Researcher: The target is an ASCH domain-containing protein from Actinomycetes: MNSPQASRPLAAPDHEAARALWDQYAQVHPAAASASPDFLVDQFGDHAELADELLDLVRAGHKTATASLLSEYVWEGEAPPGIGAHTVFCDGDGDPRVIVRTTGLALAGFTDVDADHAWAEGEGDRSLAHWRTEHRRFWERVCAAAGRSFSPDMEVLMERFEVVWSDAEG

The starting design is an 80-residue minibinder: MWDEEIDDFIWFLAELLLLRKNGGKLTEEDNNPKLIELKKEVFKALKEIDEKFPDEDESEFDYAFYEFVKKKFGIYEEER

The two are predicted to dock like this:
């Protein structure tokens, strides 16, 4: 990821379209949808190009995990998805593309995140070194935007997920 | 105070407690009834804080809540 200054901002998710994508999923897989009928709507990254890139990895089956700072949830009083939860992911233009279901959670300090997680995130060469470089850079931006500082001893909440529905054949 | 967002945050705290007890990992095989019991415990504790600070400004409530979370559930972050 080169310069965030050249990047276009994320467009707000289209919640009506997200509901429409959910309804398609629920029509085809009613038992799965009814097992966890509420869904979150979210985007990857902090700008449109990154969101598009990461979502493409999910659609291709290369990205099966994501990570966030635990502190972000505490700062905002928000909750991450629990195991079994559905999330509709939108691209950088706010258009919903996939529905995922959370299958696992893990918590570790940034410096303790391992190579298996980096591989599952599917980014770059999938190495731990690449993951550490890019996520430190990303979380420095996240913390700065919140008026805070990143520290490598911050805890990272790692999520494993599977794609259960996609807007296009893929 | 006690709306859908607070209920979601209570689930998050219970989930974190279970993560801590389970060596930092949870999978689909872990027992969801434990989350329900932990949610009840968290809810009781939050009501106690709310009763102590009913008219406090938001920052005083947040501090008491945050200290409770750190102590009760073993959730640690550095304050800035």
């Amino acid at each position: 990821m080169n310069s965030p200054q050249a990047s276009r901002p994320l467009a707000a998710p289209d919640h009506e379209a997200a509901r429409a994508l959910w309804d398609q999923y629920a029509q085809v897989h009613p038992a799965a949808a009814s097992a966890s009928p509420d869904f979150l709507v979210d985007q990857f990254g902090d700008h449109a190009e990154l969101a598009d890139e990461l979502l493409d990895l999910v659609r291709a089956g290369h990205k099966t995990a994501t990570a966030s700072l635990l502190s972000e949830y505490v700062w905002e009083g928000e909750a991450p998805p629990g195991i079994g939860a559905h999330t509709v992911f939108c691209d950088g233009d706010g258009d919903p593309r996939v529905i995922v279901r959370t299958t696992g959670l893990a918590l570790a300090g940034f410096t303790d995140v391992d190579a298996d997680h980096a591989w599952a995130e599917g980014e770059g060469d999938r190495s731990l070194a690449h993951w550490r470089t890019e996520h430190r850079r990303f979380w420095e931006r996240v913390c700065a935007a919140a008026g805070r500082s990143f520290s490598p001893d911050m805890e990272v909440l790692m999520e494993r997920f599977e794609v259960v529905w996609s807007d296009a054949e893929g | 105070m006690w709306d859908e967002e607070i209920d979601d945050f209570i689930w998050f705290l219970a989930e974190l407690l279970l993560l801590r007890k389970n060596g930092g990992k949870l999978t689909e095989e872990d027992n969801n009834p434990k989350l329900i019991e932990l949610k009840k415990e968290v809810f009781k504790a939050l009501k106690e804080i709310d009763e102590k600070f009913p008219d406090e400004d938001e920052s005083e409530f947040d501090y008491a809540f945050y200290e409770f979370v750190k102590k009760k559930f073993g959730i640690y972050e550095e304050e800035r």

Where does it sit?

Modeller: Along a target strand, Thr103 to Leu107, and a neighbouring helix and loop. The binder's Phe9, Phe12 and Leu16 cover a patch including target Leu70, Tyr73, Gly77 and Pro80, while its Gly24, Leu26 and Glu28 form backbone hydrogen bonds with the strand. All structures and outcomes here are computed, not measured.

Researcher: In round one, do D8R and L16F reduce the binder's hold?

Modeller: Yes, the predicted hold is reduced. Binder Asp8 grazes target Ala79 beforehand, and binder Leu16 rests on target Leu70. The variant cannot be placed reliably, so contacts cannot explain the loss. The start remains our baseline.

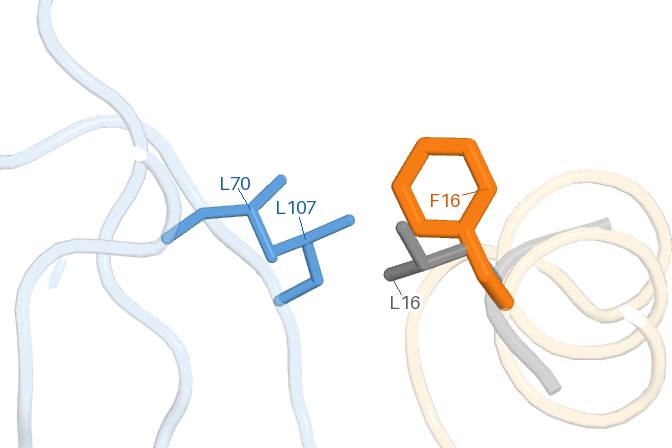
L16F near target Leu70 and Leu107, with the old side chain gray, the new orange and target residues blue. Each close-up shows one of several predicted models, with close polar atoms joined by dashes; the text follows the consensus of the predictions, so the two can differ.

Researcher: Is the G24H, T27W variant a stronger binder?

Modeller: No, it is predicted to be far weaker, with no dependable pose. In the baseline, Gly24 hydrogen-bonds to target Leu107 and Thr27 skims the target strand. Bulky rings may disturb that backbone pairing.

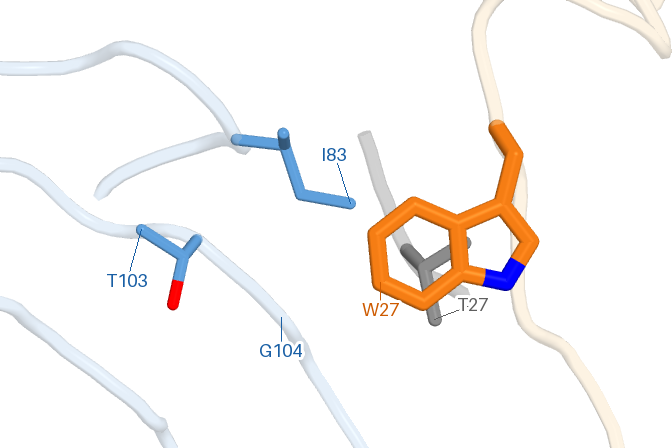
T27W, laid onto the earlier pose, beside target Ile83, Thr103 and Gly104.

Researcher: Do D3E, L26I and E28P improve complementarity?

Modeller: No, modelled binding worsens greatly, and the pose is uncertain. Binder Asp3 has no steady contact to lose, but Leu26 and Glu28 pair with target Leu105 and Thr103, and the glutamate forms a salt bridge with target Arg101. Proline lacks a backbone amide hydrogen and could disrupt pairing, though no swap is isolated.

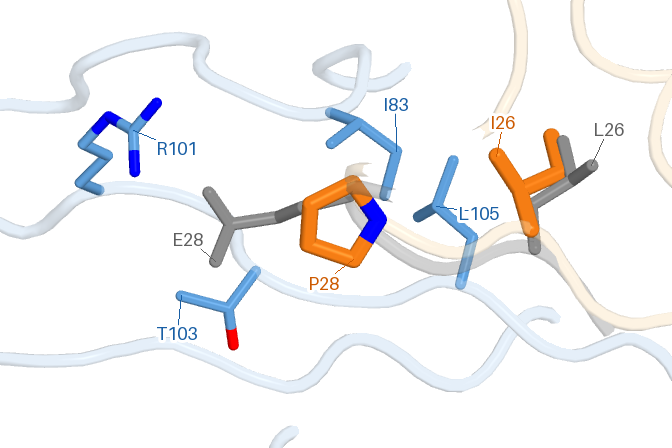
E28P and L26I with target Ile83, Arg101, Thr103 and Leu105.

Researcher: Are L19I and L26I likely to reinforce the interaction?

Modeller: Yes, it is predicted to be reinforced. Binder Ile26 keeps the backbone bond to target Leu105 and adds packing against it and target Ile83, suggesting that the branched side chain suits this hydrophobic patch. Binder residue 19 keeps target Leu105 but leaves Ala106, which binder Lys25 now touches. Both swaps enter the baseline.

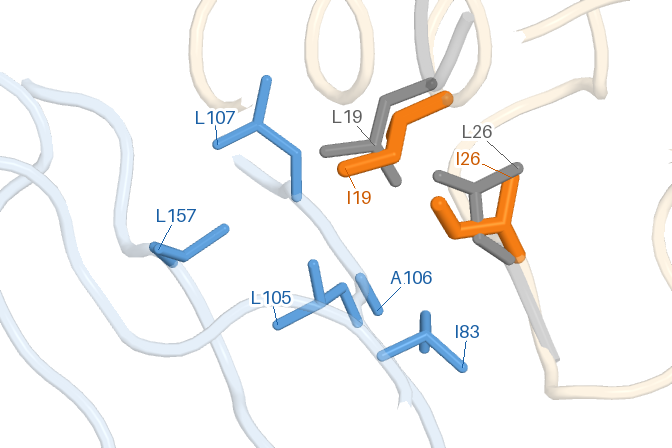
L26I and L19I among target Ile83, Leu105, Ala106 and Leu107.

Researcher: Do D57E, E77L and E79K loosen the hold?

Modeller: Yes, the computed hold is looser. Binder Glu77 has a hydrogen bond to target Trp75 and a salt bridge to target Arg148, and leucine makes neither. Binder positions 57 and 79 lack steady contacts either way, while Phe9 slips off target Gly77 and Tyr66 off target Val74.

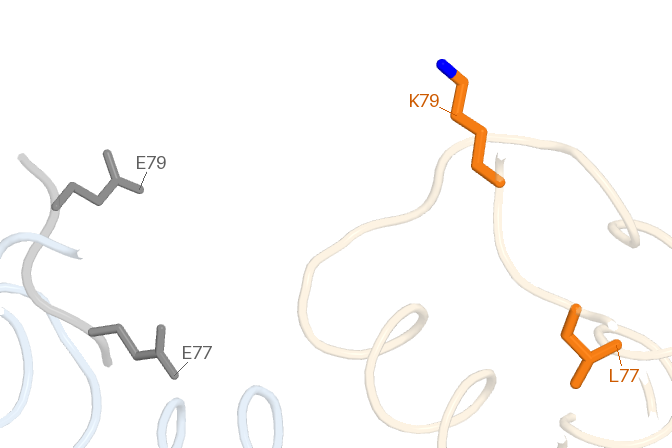
E77L and E79K, with the old binder laid onto the new pose and no target residue close enough to draw.

Researcher: Is the S59K, D62L variant stronger?

Modeller: Yes, stronger in the prediction. Neither old residue has a steady contact, whereas Lys59 forms a salt bridge with target Glu76 and Leu62 lies against target Gly77. Binder Tyr63 also reaches target Val74, although binder Glu77 loses its salt bridge. Adding a base and removing an acid plausibly suits this acidic stretch. Both swaps are carried forward.

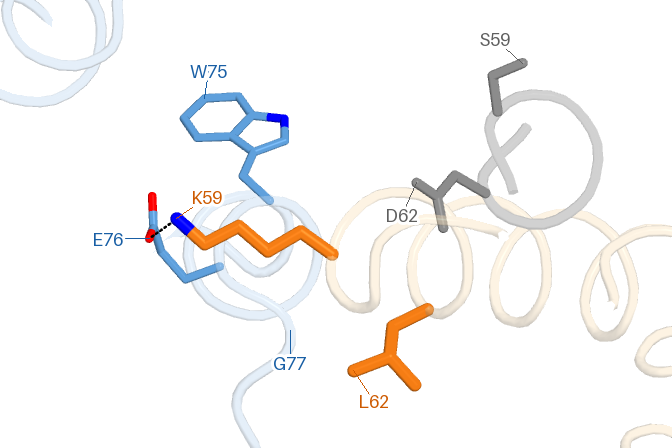
S59K and D62L by target Trp75, Glu76 and Gly77, with the old binder laid onto the new pose.

Researcher: Do E15I, R20Y and E77L improve the fit?

Modeller: No, predicted binding is much worse. Binder Glu15 hydrogen-bonds to the backbone of target Ile83, whereas isoleucine only brushes nearby residues. Binder Tyr20 loses arginine's salt bridge to target Glu155, and binder position 77 has no steady contact either way. The lost polar links, including binder Lys59's salt bridge, may be responsible.

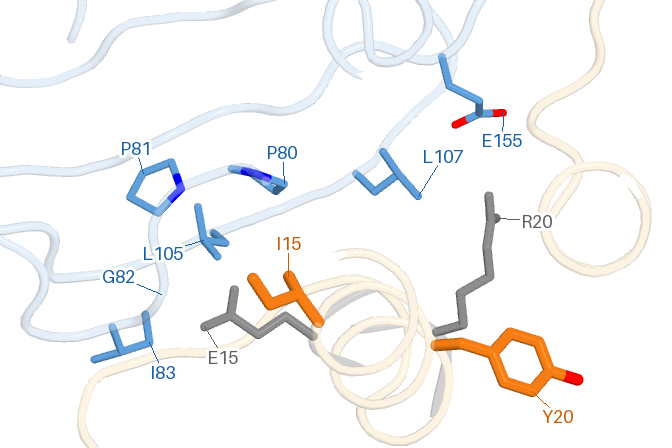
E15I and R20Y near target Gly82, Ile83, Leu105 and Glu155.

Researcher: Are K34E and E77L likely to strengthen the interaction?

Modeller: No, it is expected to be badly undermined. Binder position 34 stays off the interface. Leu77 newly meets target Leu70 and Val74, but binder Phe9 and Lys59 lose packing along target Glu76 to Glu78, which may outweigh that gain.

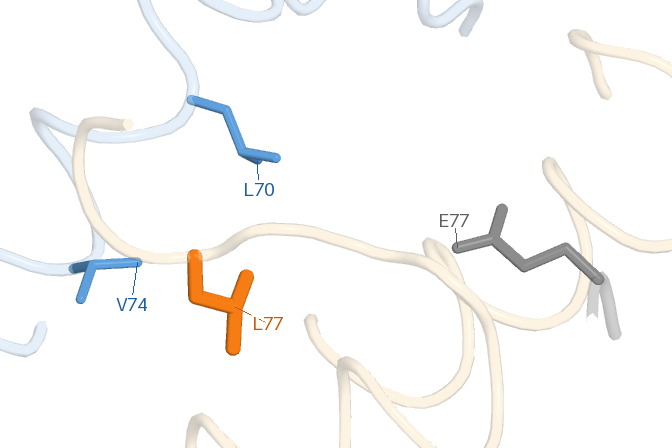
E77L beside target Leu70 and Val74, with the old binder laid onto the new pose.

Researcher: Does E77L with E78I reduce the hold?

Modeller: Yes, the predicted hold falls sharply. Neither glutamate has a steady contact beforehand. Leu77 again meets target Leu70 and Val74, adding a backbone hydrogen bond to target Ser71, which binder Ile78 grazes. Binder Phe9 and Lys59 lose the same packing as in the previous round, suggesting the same poor trade.

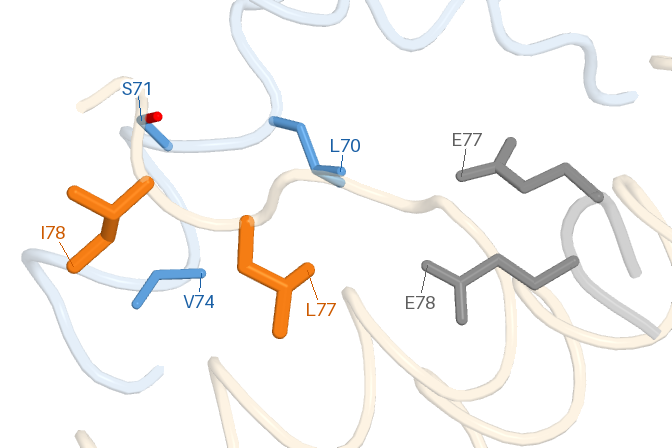
E77L and E78I near target Leu70, Ser71 and Val74, with the old binder laid onto the new pose.

Researcher: Is the F12Y, L16I, R20V variant a stronger binder?

Modeller: No, it is computed to be far weaker, without a trustworthy pose. The baseline's Phe12 nestles among target Leu70, Tyr73, Ala79 and Pro80, with its Leu16 also on Leu70. A buried hydroxyl, branching close to the helix backbone, or loss of binder Arg20's salt bridge could each hurt.

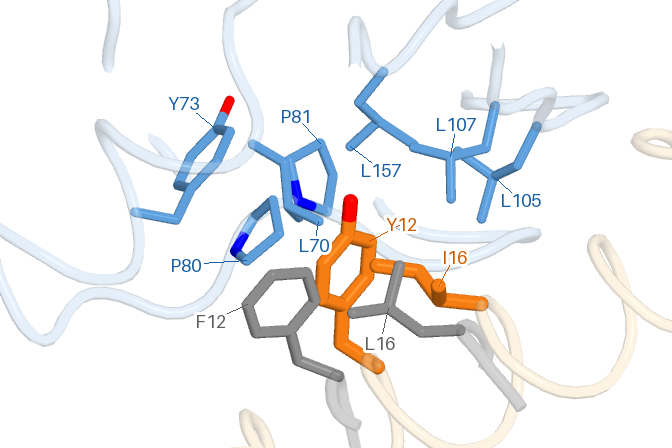
F12Y and L16I with target Leu70, Tyr73, Pro80 and Leu105.

Researcher: Do E15Y, I26Y and E28Q improve complementarity?

Modeller: No, modelled binding worsens greatly. All three original residues contact target Ile83, and the variant has no reliable placement. The tyrosines may crowd that area, and glutamine cannot form the salt bridge with target Arg101.

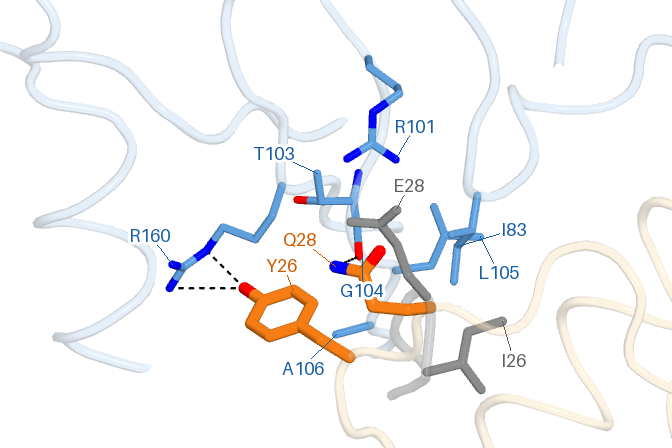
I26Y and E28Q near target Ile83, Arg101, Thr103 and Leu105.

Researcher: Is the interaction likely to be reinforced by E5K, F43E and Y76S?

Modeller: Yes, reinforced, according to the prediction. The contacts explain little: binder positions 43 and 76 have no steady partner before or after, and position 5 gains only a glancing touch on target Glu76, Gly77 and Glu78. Lysine may be better tolerated than glutamate near those acids. All three swaps join the baseline.

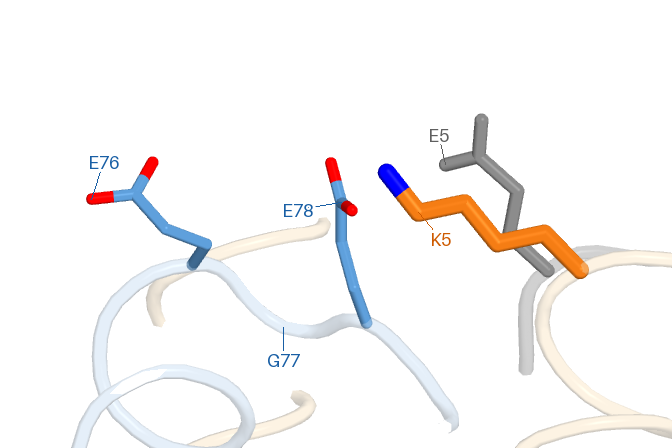
E5K beside target Glu76, Gly77 and Glu78.

Researcher: Do T27I and E28F weaken the hold?

Modeller: No, the predicted hold is about the same. Binder Phe28 rests on target Gly104, giving up glutamate's links to target Arg101 and Thr103. Binder position 27, formerly just skimming the surface, now packs against target Ile83 and Leu105 and takes over binder Ile26's backbone bond, which may compensate. The baseline stays.

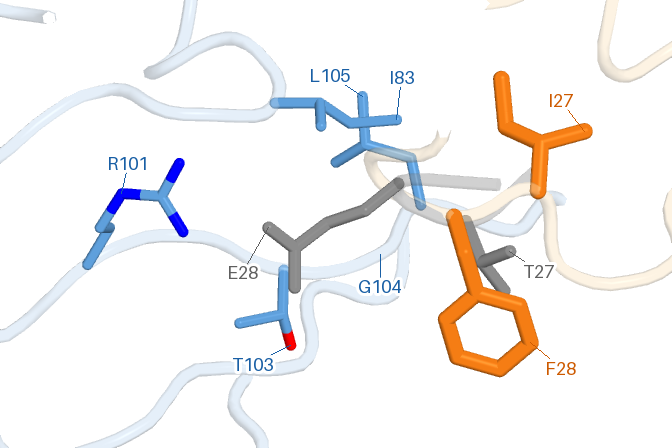
E28F and T27I with target Ile83, Arg101, Gly104 and Leu105.

Researcher: Is the K5L, E15K, L16F variant stronger?

Modeller: No, it is predicted to be much weaker. Binder Leu5 merely grazes target Gly77, and Lys15 loses glutamate's hydrogen bond to target Ile83. Phe16 keeps target Leu70 and adds target Leu107 and Glu155, but binder Phe9 and Phe12 lose contacts along target Gly77 to Ala79. The larger ring may displace the helix.

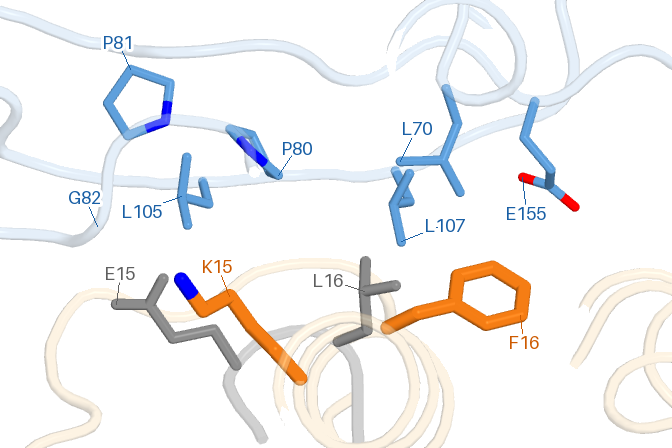
E15K and L16F among target Leu70, Gly82, Leu105, Leu107 and Glu155.

Researcher: Do L62D and Y66V improve the fit?

Modeller: No, computed binding worsens. Binder Asp62 loses leucine's contact with target Gly77, and Val66 scarcely reaches target Val74, where tyrosine packs. Binder Lys59's salt bridge goes too. An acid near acids and a shortened side chain could both contribute.

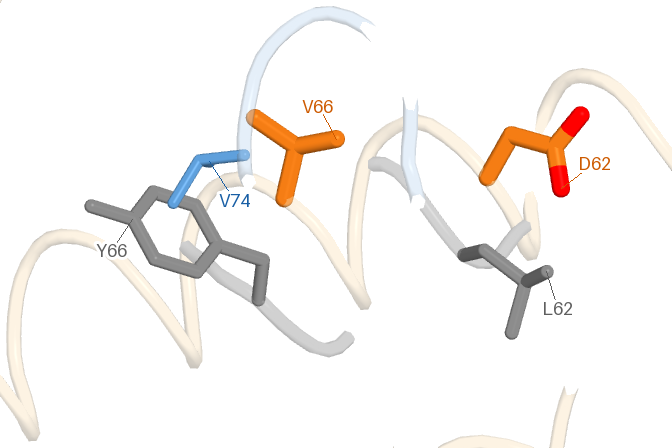
Y66V and L62D with target Val74, the old binder laid onto the new pose.

Researcher: Are E28P and K59P likely to reinforce the interaction?

Modeller: No, it is expected to be severely undermined. Binder Pro28 keeps its packing but loses the links to target Arg101 and the Thr103 backbone, while Pro59 loses the salt bridge to target Glu76. Since the Phe28 variant tolerates losing the same links at position 28, proline's rigidity or the change at 59 may matter more.

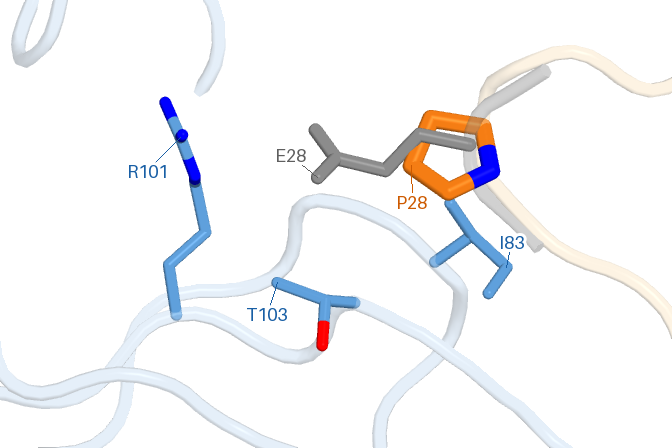
E28P beside target Ile83, Arg101 and Thr103.

Researcher: Do K25E and L62F reduce the hold?

Modeller: No, the modelled hold is essentially unaffected. Binder position 25 still lies on target Ala106, and 62 on target Gly77, suggesting some latitude at both. Neither swap is kept.

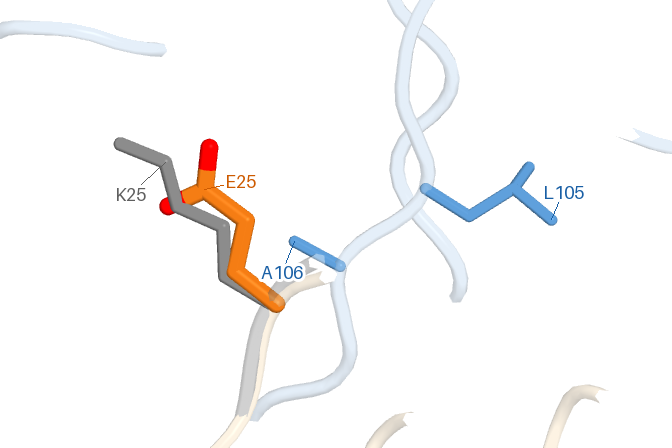
K25E beside target Leu105 and Ala106.

Researcher: Which design is best overall?

Modeller: The one carrying E5K, L19I, L26I, F43E, S59K, D62L and Y76S, predicted to bind far better than the start and with a confidently modelled interface: MWDEKIDDFIWFLAELLLIRKNGGKITEEDNNPKLIELKKEVEKALKEIDEKFPDEDEKEFLYAFYEFVKKKFGISEEER

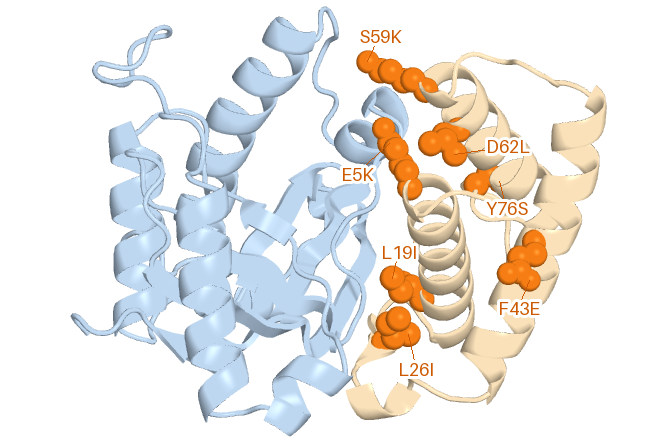
The whole final complex, with the target pale blue, the binder pale orange and side chains that differ from the start as orange spheres.

Researcher: What does this target want from a binder?

Modeller: The predictions favor hydrophobic packing from the binder's first helix: Phe9 on target Gly77 and Glu78, Phe12 and Leu16 around target Leu70, and Ile19 on target Leu105. Alongside, they favor backbone pairing from binder positions 24, 26 and 28, with isoleucine against target Ile83 and Leu105.

The favored polar partners are binder Glu15 for the target's Ile83 backbone, Arg20 for target Glu155 and Lys59 for target Glu76. Binder Glu28 serves target Arg101 but appears replaceable alongside T27I. Leucine or phenylalanine suits binder position 62, and tyrosines at 63 and 66 cover target Val74.

On the binder, the predictions disfavor proline at 28, phenylalanine at 16, leucine at 77, and acids facing target Glu76 to Glu78. Because every round combines swaps, each single-position preference remains an inference.